Q: What is the target, and where does the binder sit?

A: It is an archaeal DUF2383 domain-containing protein, possibly a single domain of it. The binder, a nanobody, lies across helices that mix charged and hydrophobic side chains. All structures and binding changes here are computed, not measured.

Q: The target sequence is: MALVLRTTSQIISHHAELERRSAEEYRALAERHPGHMDVFNRLADENNRHMARVERAYRFGVTDAYEVGITSTQLDPGDYALAGFSGESLEEDVATALRNEETVIRFCLDAAKTSGELLPDLPDTFDYLVKRKMKRVELLRSLT

The starting nanobody is: EVQLVESGGGLVQAGGSLRLSCVASGINLGNKLMAWYRQPPGNERDWVATIYQDVTGYADSVKGRFTVSRDNAKNTLYLQMNSLEPEDTATYYCWDVSNVIWGQGTLVTVSS

Folding the sequences together gives this model.
Amino acid sequence: MALVLRTTSQIISHHAELERRSAEEYRALAERHPGHMDVFNRLADENNRHMARVERAYRFGVTDAYEVGITSTQLDPGDYALAGFSGESLEEDVATALRNEETVIRFCLDAAKTSGELLPDLPDTFDYLVKRKMKRVELLRSLT
Amino acid sequence: EVQLVESGGGLVQAGGSLRLSCVASGINLGNKLMAWYRQPPGNERDWVATIYQDVTGYADSVKGRFTVSRDNAKNTLYLQMNSLEPEDTATYYCWDVSNVIWGQGTLVTVSS
């Protein structure tokens, strides 16, 4: 059983894992749905940029004291599990992608609230990601 | 069947306020990530606000002026819009982010 996320470093690491897995899934969707390959590959590229942006913001803001601090609210990775893709149709895969975008948005919102206790500048980075991911939701919805 | 019904739109003067409502049926809003979007005349839909439990997010253009909230007992999502500007004129939609279902929207017109 994975432990709950108690430190900002653990939160940032889990965010990176979600973005990495999401990027891998979008690359697979691009291969499965070649008529939309450019859209899915762009989404995957943006996942990598989001991962890098959060990691950069963390490195810029972290101090030794804040790195070991424990947040008052702990996040359970199990609450943010990404759903698997059926591959039966574009419509079903888009619906799954929308649920997964929701999951990552929920994580970013919870991370912004929780990480602000220790690194006050980090919430702005997560808020930026949420704005971008809401545009990704609109793009995905437009495919079906 | 899931339905989202927006209401509360209308004509208002700049600087005024409106509260929009979104009543849900067929789903329980309590644990859903919900969003407000708006579509200005002749333009694409833009994200306005998001709420998940008690955590909220806002587009820069409305931050400080708009407040999203939820009443789980009434299964209703709200958007309180203050200090309205003509640029806020749009059809407003509430939306369950994980689904592809949204309502007809409610028109807000802000006169100068």

What holds them together?

A: Numbering each chain sequentially, the binder's framework residues Y37 and W47 lie against target M134, while its R45 and D60 form salt bridges with target E138 and K131, respectively. All three CDR loops also make contact.

Q: What does the binder mutation L33V do?

A: In CDR1, L33 touches target E102 and I105, with a backbone hydrogen bond to E102. Predicted binding is greatly improved, and this becomes the working design. Valine keeps those contacts and adds target R106, while binder Y52 gains a hydrogen bond to target D110. The shorter side chain may let neighboring loops settle differently in this setting.

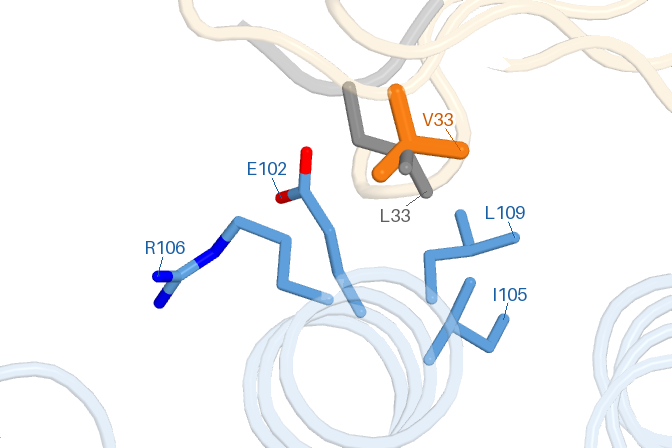
L33V beside target E102, I105, R106 and L109, with the old side chain gray, the new one orange and target residues blue. Each close-up shows one of several predicted models, with close polar atoms joined by dashes; only those that persist from model to model count as bonds in the text.

Q: And G57V, in CDR2?

A: G57 has no steady contact with the target. The predicted effect is positive, so the mutation stays. Valine rests against target K131, probably supplying a nonpolar surface for the lysine's carbon chain.

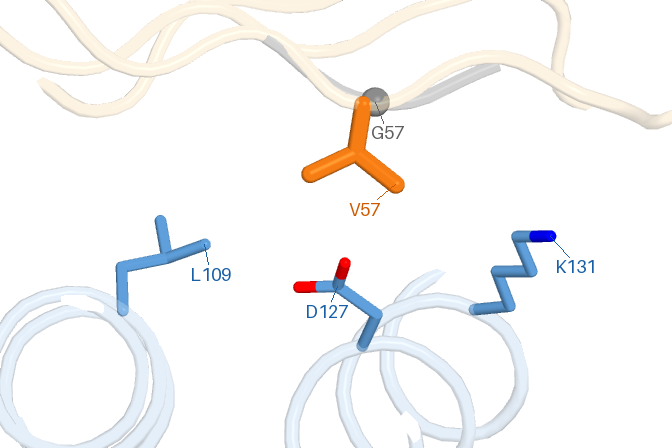
G57V with target L109, D127 and K131.

Q: What about Y52F, in the same loop?

A: Y52 lies against target R106 and L109 and hydrogen-bonds to D110. The calculation disfavors this step, and tyrosine stays. Phenylalanine preserves the packing but lacks the hydroxyl, suggesting that the hydrogen bond matters in this orientation.

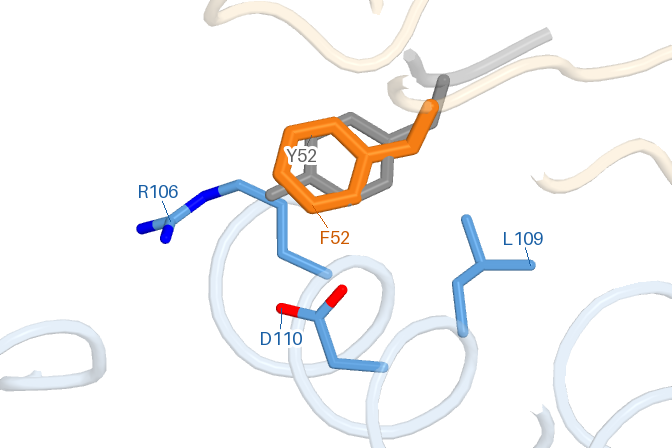
Y52F with target R106, L109 and D110.

Q: How do V97D and S98N fare in CDR3?

A: V97 contacts target E102, M134 and V137, and S98 contacts target R99 and E102. Predicted binding is reduced, so neither is kept. The nanobody docks differently, with D97 near the like-charged target D127 and N98 grazing target D124. Aspartate may suit valine's partly hydrophobic, partly acidic patch poorly, though the two effects cannot be separated.

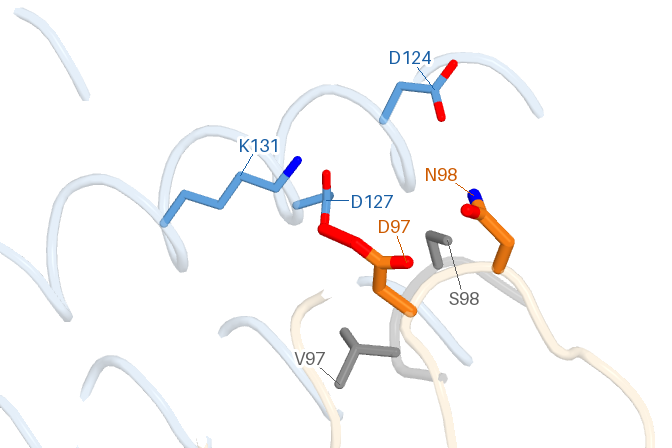
V97D and S98N near target D124, D127 and K131, with the old binder overlaid on the new pose.

Q: Suppose Y52F comes with V100A?

A: Y52 bonds to target D110, while V100, in CDR3, touches target L98 and makes a backbone hydrogen bond to R141. The predicted effect is negative, and the pair is dropped. Alanine retains the backbone bond, but the L98 contact and D110 bond disappear, and either loss could contribute.

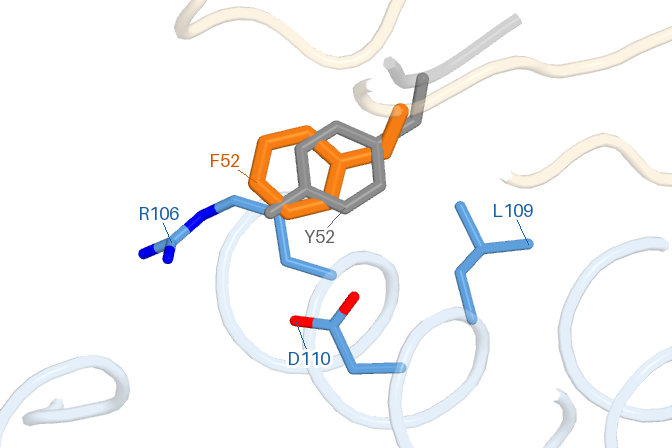
Y52F, from the pair with V100A, beside target R106, L109 and D110.

Q: What happens with Y58I and D96Y?

A: Y58, in CDR2, only brushes target K131, and D96, in CDR3, sits near the like-charged target E102. This step is disfavored and set aside. I58 remains peripheral and Y96 finds no steady partner. Binder W95, S98 and V100 each lose an interaction, so disturbing CDR3 may outweigh any relief of repulsion.

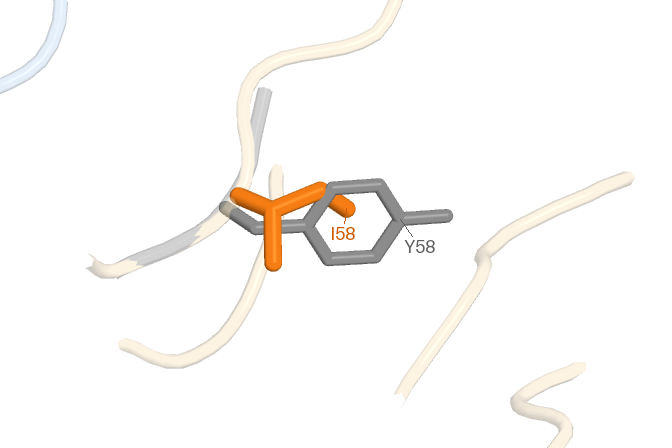
Y58I, with no target residue close enough to draw.

Q: And D96Y alongside D54E?

A: D96 neighbors target E102, and D54, in CDR2, forms a salt bridge with target K113. Predicted binding is sharply reduced, and the working design stands. Neither new residue holds a target contact. Glutamate keeps the charge, but its extra length may misplace it for the bridge; D96Y may share the blame.

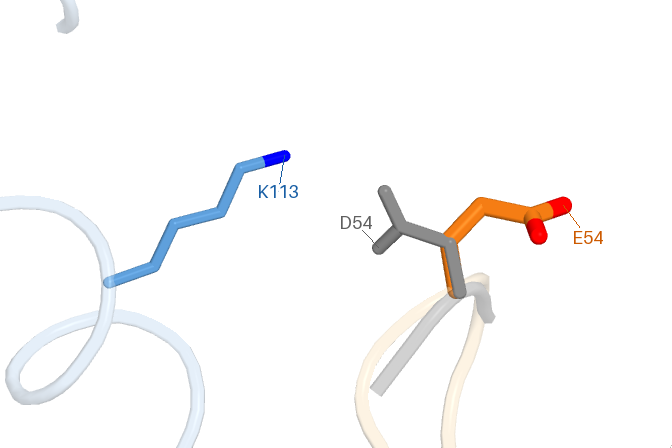
D54E with target K113.

Q: What does Y52F do together with Y58D?

A: Y52 has its bond to target D110, and Y58 skims target K131. The calculation disfavors the pair, so it is not retained. D58 still hardly reaches the target, and F52 packs without the hydrogen bond, a likely cost given Y52F alone.

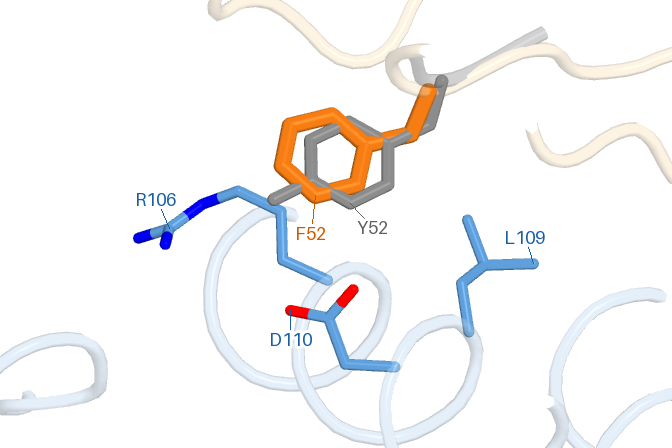
Y52F, from the pair with Y58D, beside target R106, L109 and D110.

Q: How about Y52P with W95L?

A: Y52 engages target R106, L109 and D110, while W95, in CDR3, spans target L98, V137, E138 and R141. The predicted effect is strongly negative, and both are discarded. No reliable docking emerges, so contacts cannot be read. Removing two aromatic rings plausibly costs much packing, and proline may distort CDR2.

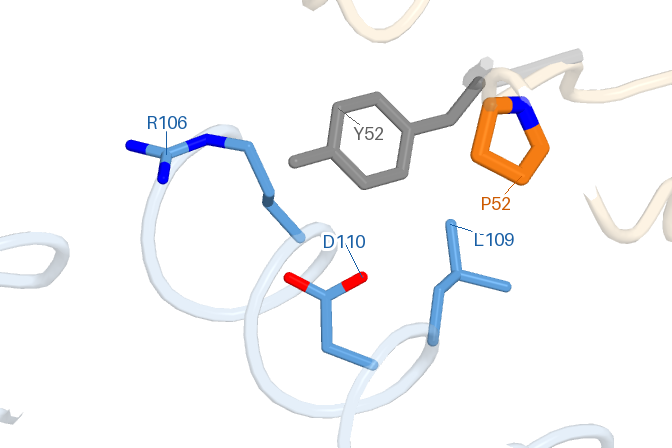
Y52P with target R106, L109 and D110.

Q: What about Y52E alone?

A: This replaces the ring lying on target R106 and L109. Predicted binding is essentially unchanged, and the working design keeps tyrosine. The nanobody adopts another pose, where E52 touches target K131 and M134 and forms a salt bridge with K135. That arrangement may compensate, but it does not show that glutamate fits tyrosine's original spot.

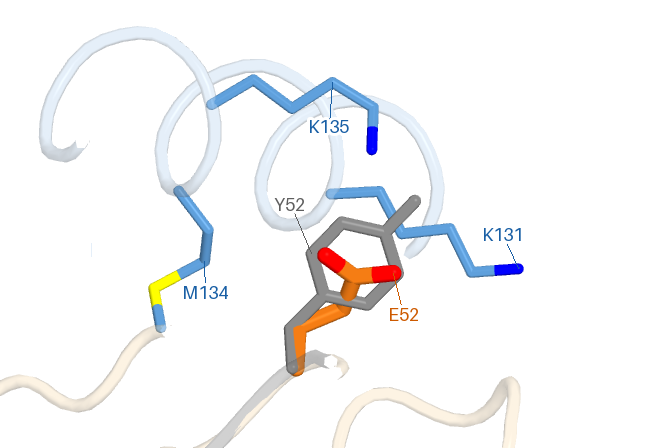
Y52E near target K131, M134 and K135, with the old binder overlaid on the new pose.

Q: And Y52T with W95P?

A: Y52 reaches target R106, L109 and D110, and W95 covers the patch around target V137. Predicted binding is reduced, so both aromatics stay. Threonine keeps the R106 and L109 contacts without the D110 bond, while proline has no stable contact. Binder V97 also leaves target V137, so lost packing probably contributes.

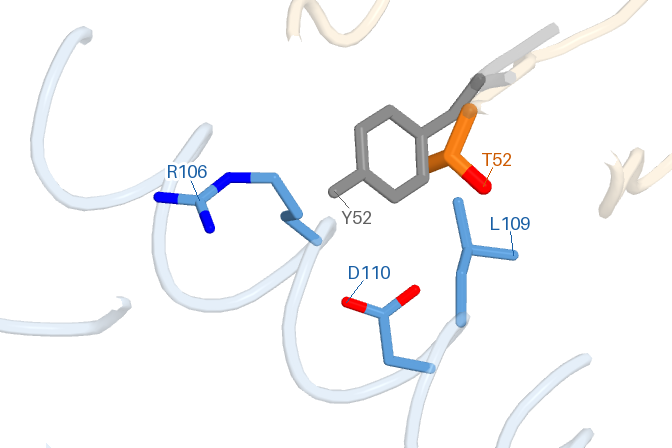
Y52T with target R106, L109 and D110.

Q: What follows from K32Q with V33L, restoring the CDR1 leucine?

A: K32 grazes target E102, while V33 touches target E102, I105 and R106. The calculation favors this step, and both mutations enter the working design. Q32 has no steady contact; L33 meets target E102, I105 and M134, without the backbone bond. Binder D46 gains a salt bridge to target K135. The contacts do not clearly explain the contrast with L33V; the preferred size may depend on binder positions 32 and 57, both now different.

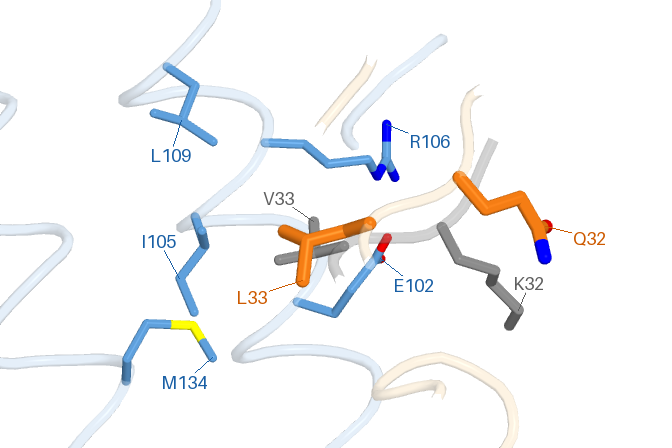
V33L and K32Q with target E102, I105, R106, L109 and M134.

Q: What do L33G and T50G do?

A: L33 rests on target E102, I105 and M134, and T50, in CDR2, lightly touches that methionine. Predicted binding is greatly reduced, and neither is adopted. The nanobody cannot be placed with confidence. Two glycines probably remove packing and loosen the loops.

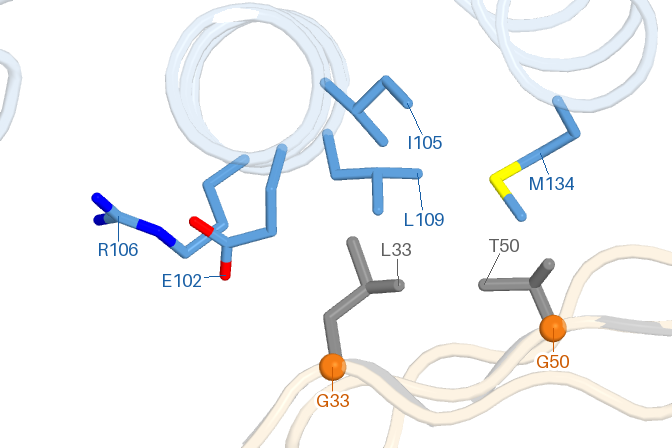
L33G and T50G overlaid on the earlier pose, with target E102, I105, R106, L109 and M134.

Q: How about S98H with V100M?

A: S98 now only brushes target R99 and E102, and V100 touches target L98. The predicted effect is positive, and both are carried forward. Histidine packs against and hydrogen-bonds to target E102, while methionine reaches target A95 as well as L98. Longer reach may help at either position.

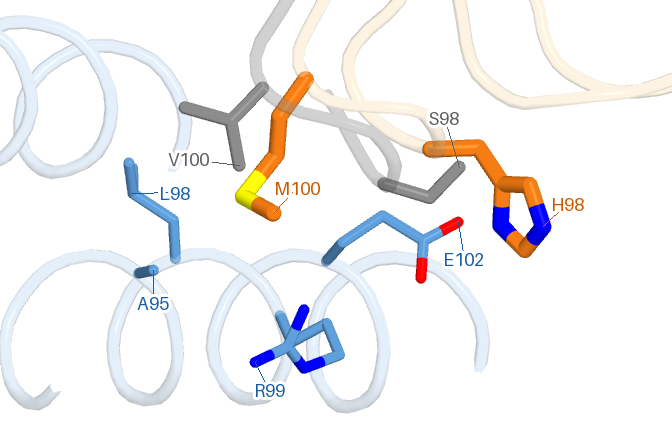
S98H and V100M with target A95, L98, R99 and E102.

Q: And Y52K?

A: Y52 still lies against target R106, L109 and D110, bonding to the aspartate. The mutation is strongly disfavored and left out. There is no trustworthy pose to inspect, but lysine removes the ring and may be repelled by target R106.

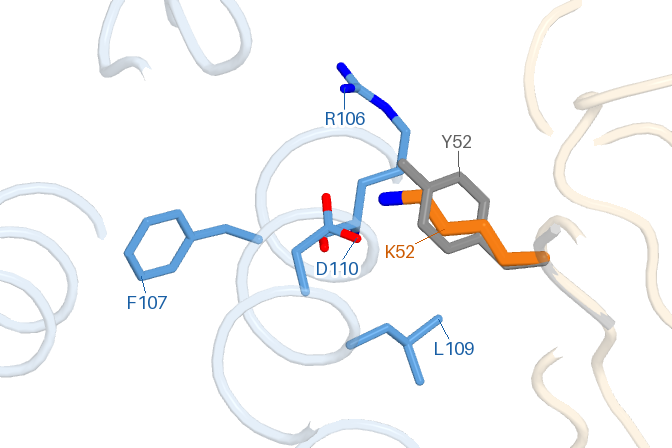
Y52K overlaid on the earlier pose, with target R106, F107, L109 and D110.

Q: Which design is best overall?

A: The one carrying K32Q, G57V, S98H and V100M, with position 33 back to leucine. Its predicted binding is greatly improved over the start, and its interface is confidently modelled.

Its sequence is: EVQLVESGGGLVQAGGSLRLSCVASGINLGNQLMAWYRQPPGNERDWVATIYQDVTVYADSVKGRFTVSRDNAKNTLYLQMNSLEPEDTATYYCWDVHNMIWGQGTLVTVSS

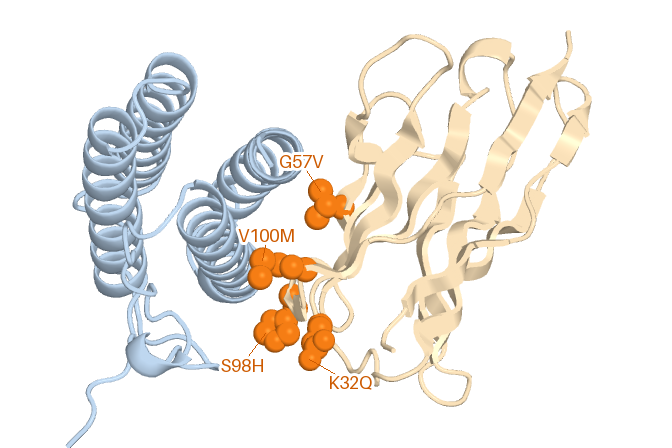
The final complex, with the target pale blue, the binder pale orange and side chains that differ from the start as orange spheres.

Q: What does this target want from a binder?

A: The predictions favor hydrophobic packing bordered by well-placed polar groups. Binder Y37, W47, W95 and V97 cover the region around target M134 and V137. Leucine or valine suits binder position 33, depending on context, and valine suits 57. The H98 and M100 pair offers a hydrogen bond to target E102 and nonpolar reach toward target A95 and L98. In this pose, binder position 52 favors tyrosine, whose hydroxyl meets target D110, while binder aspartates 46, 54 and 60 pair with target lysines.

The calculation disfavors phenylalanine and especially lysine at binder position 52. From paired mutations only, it also argues against replacing binder W95, glycines at 33 and 50, glutamate at 54, tyrosine at 96 and aspartate at 97.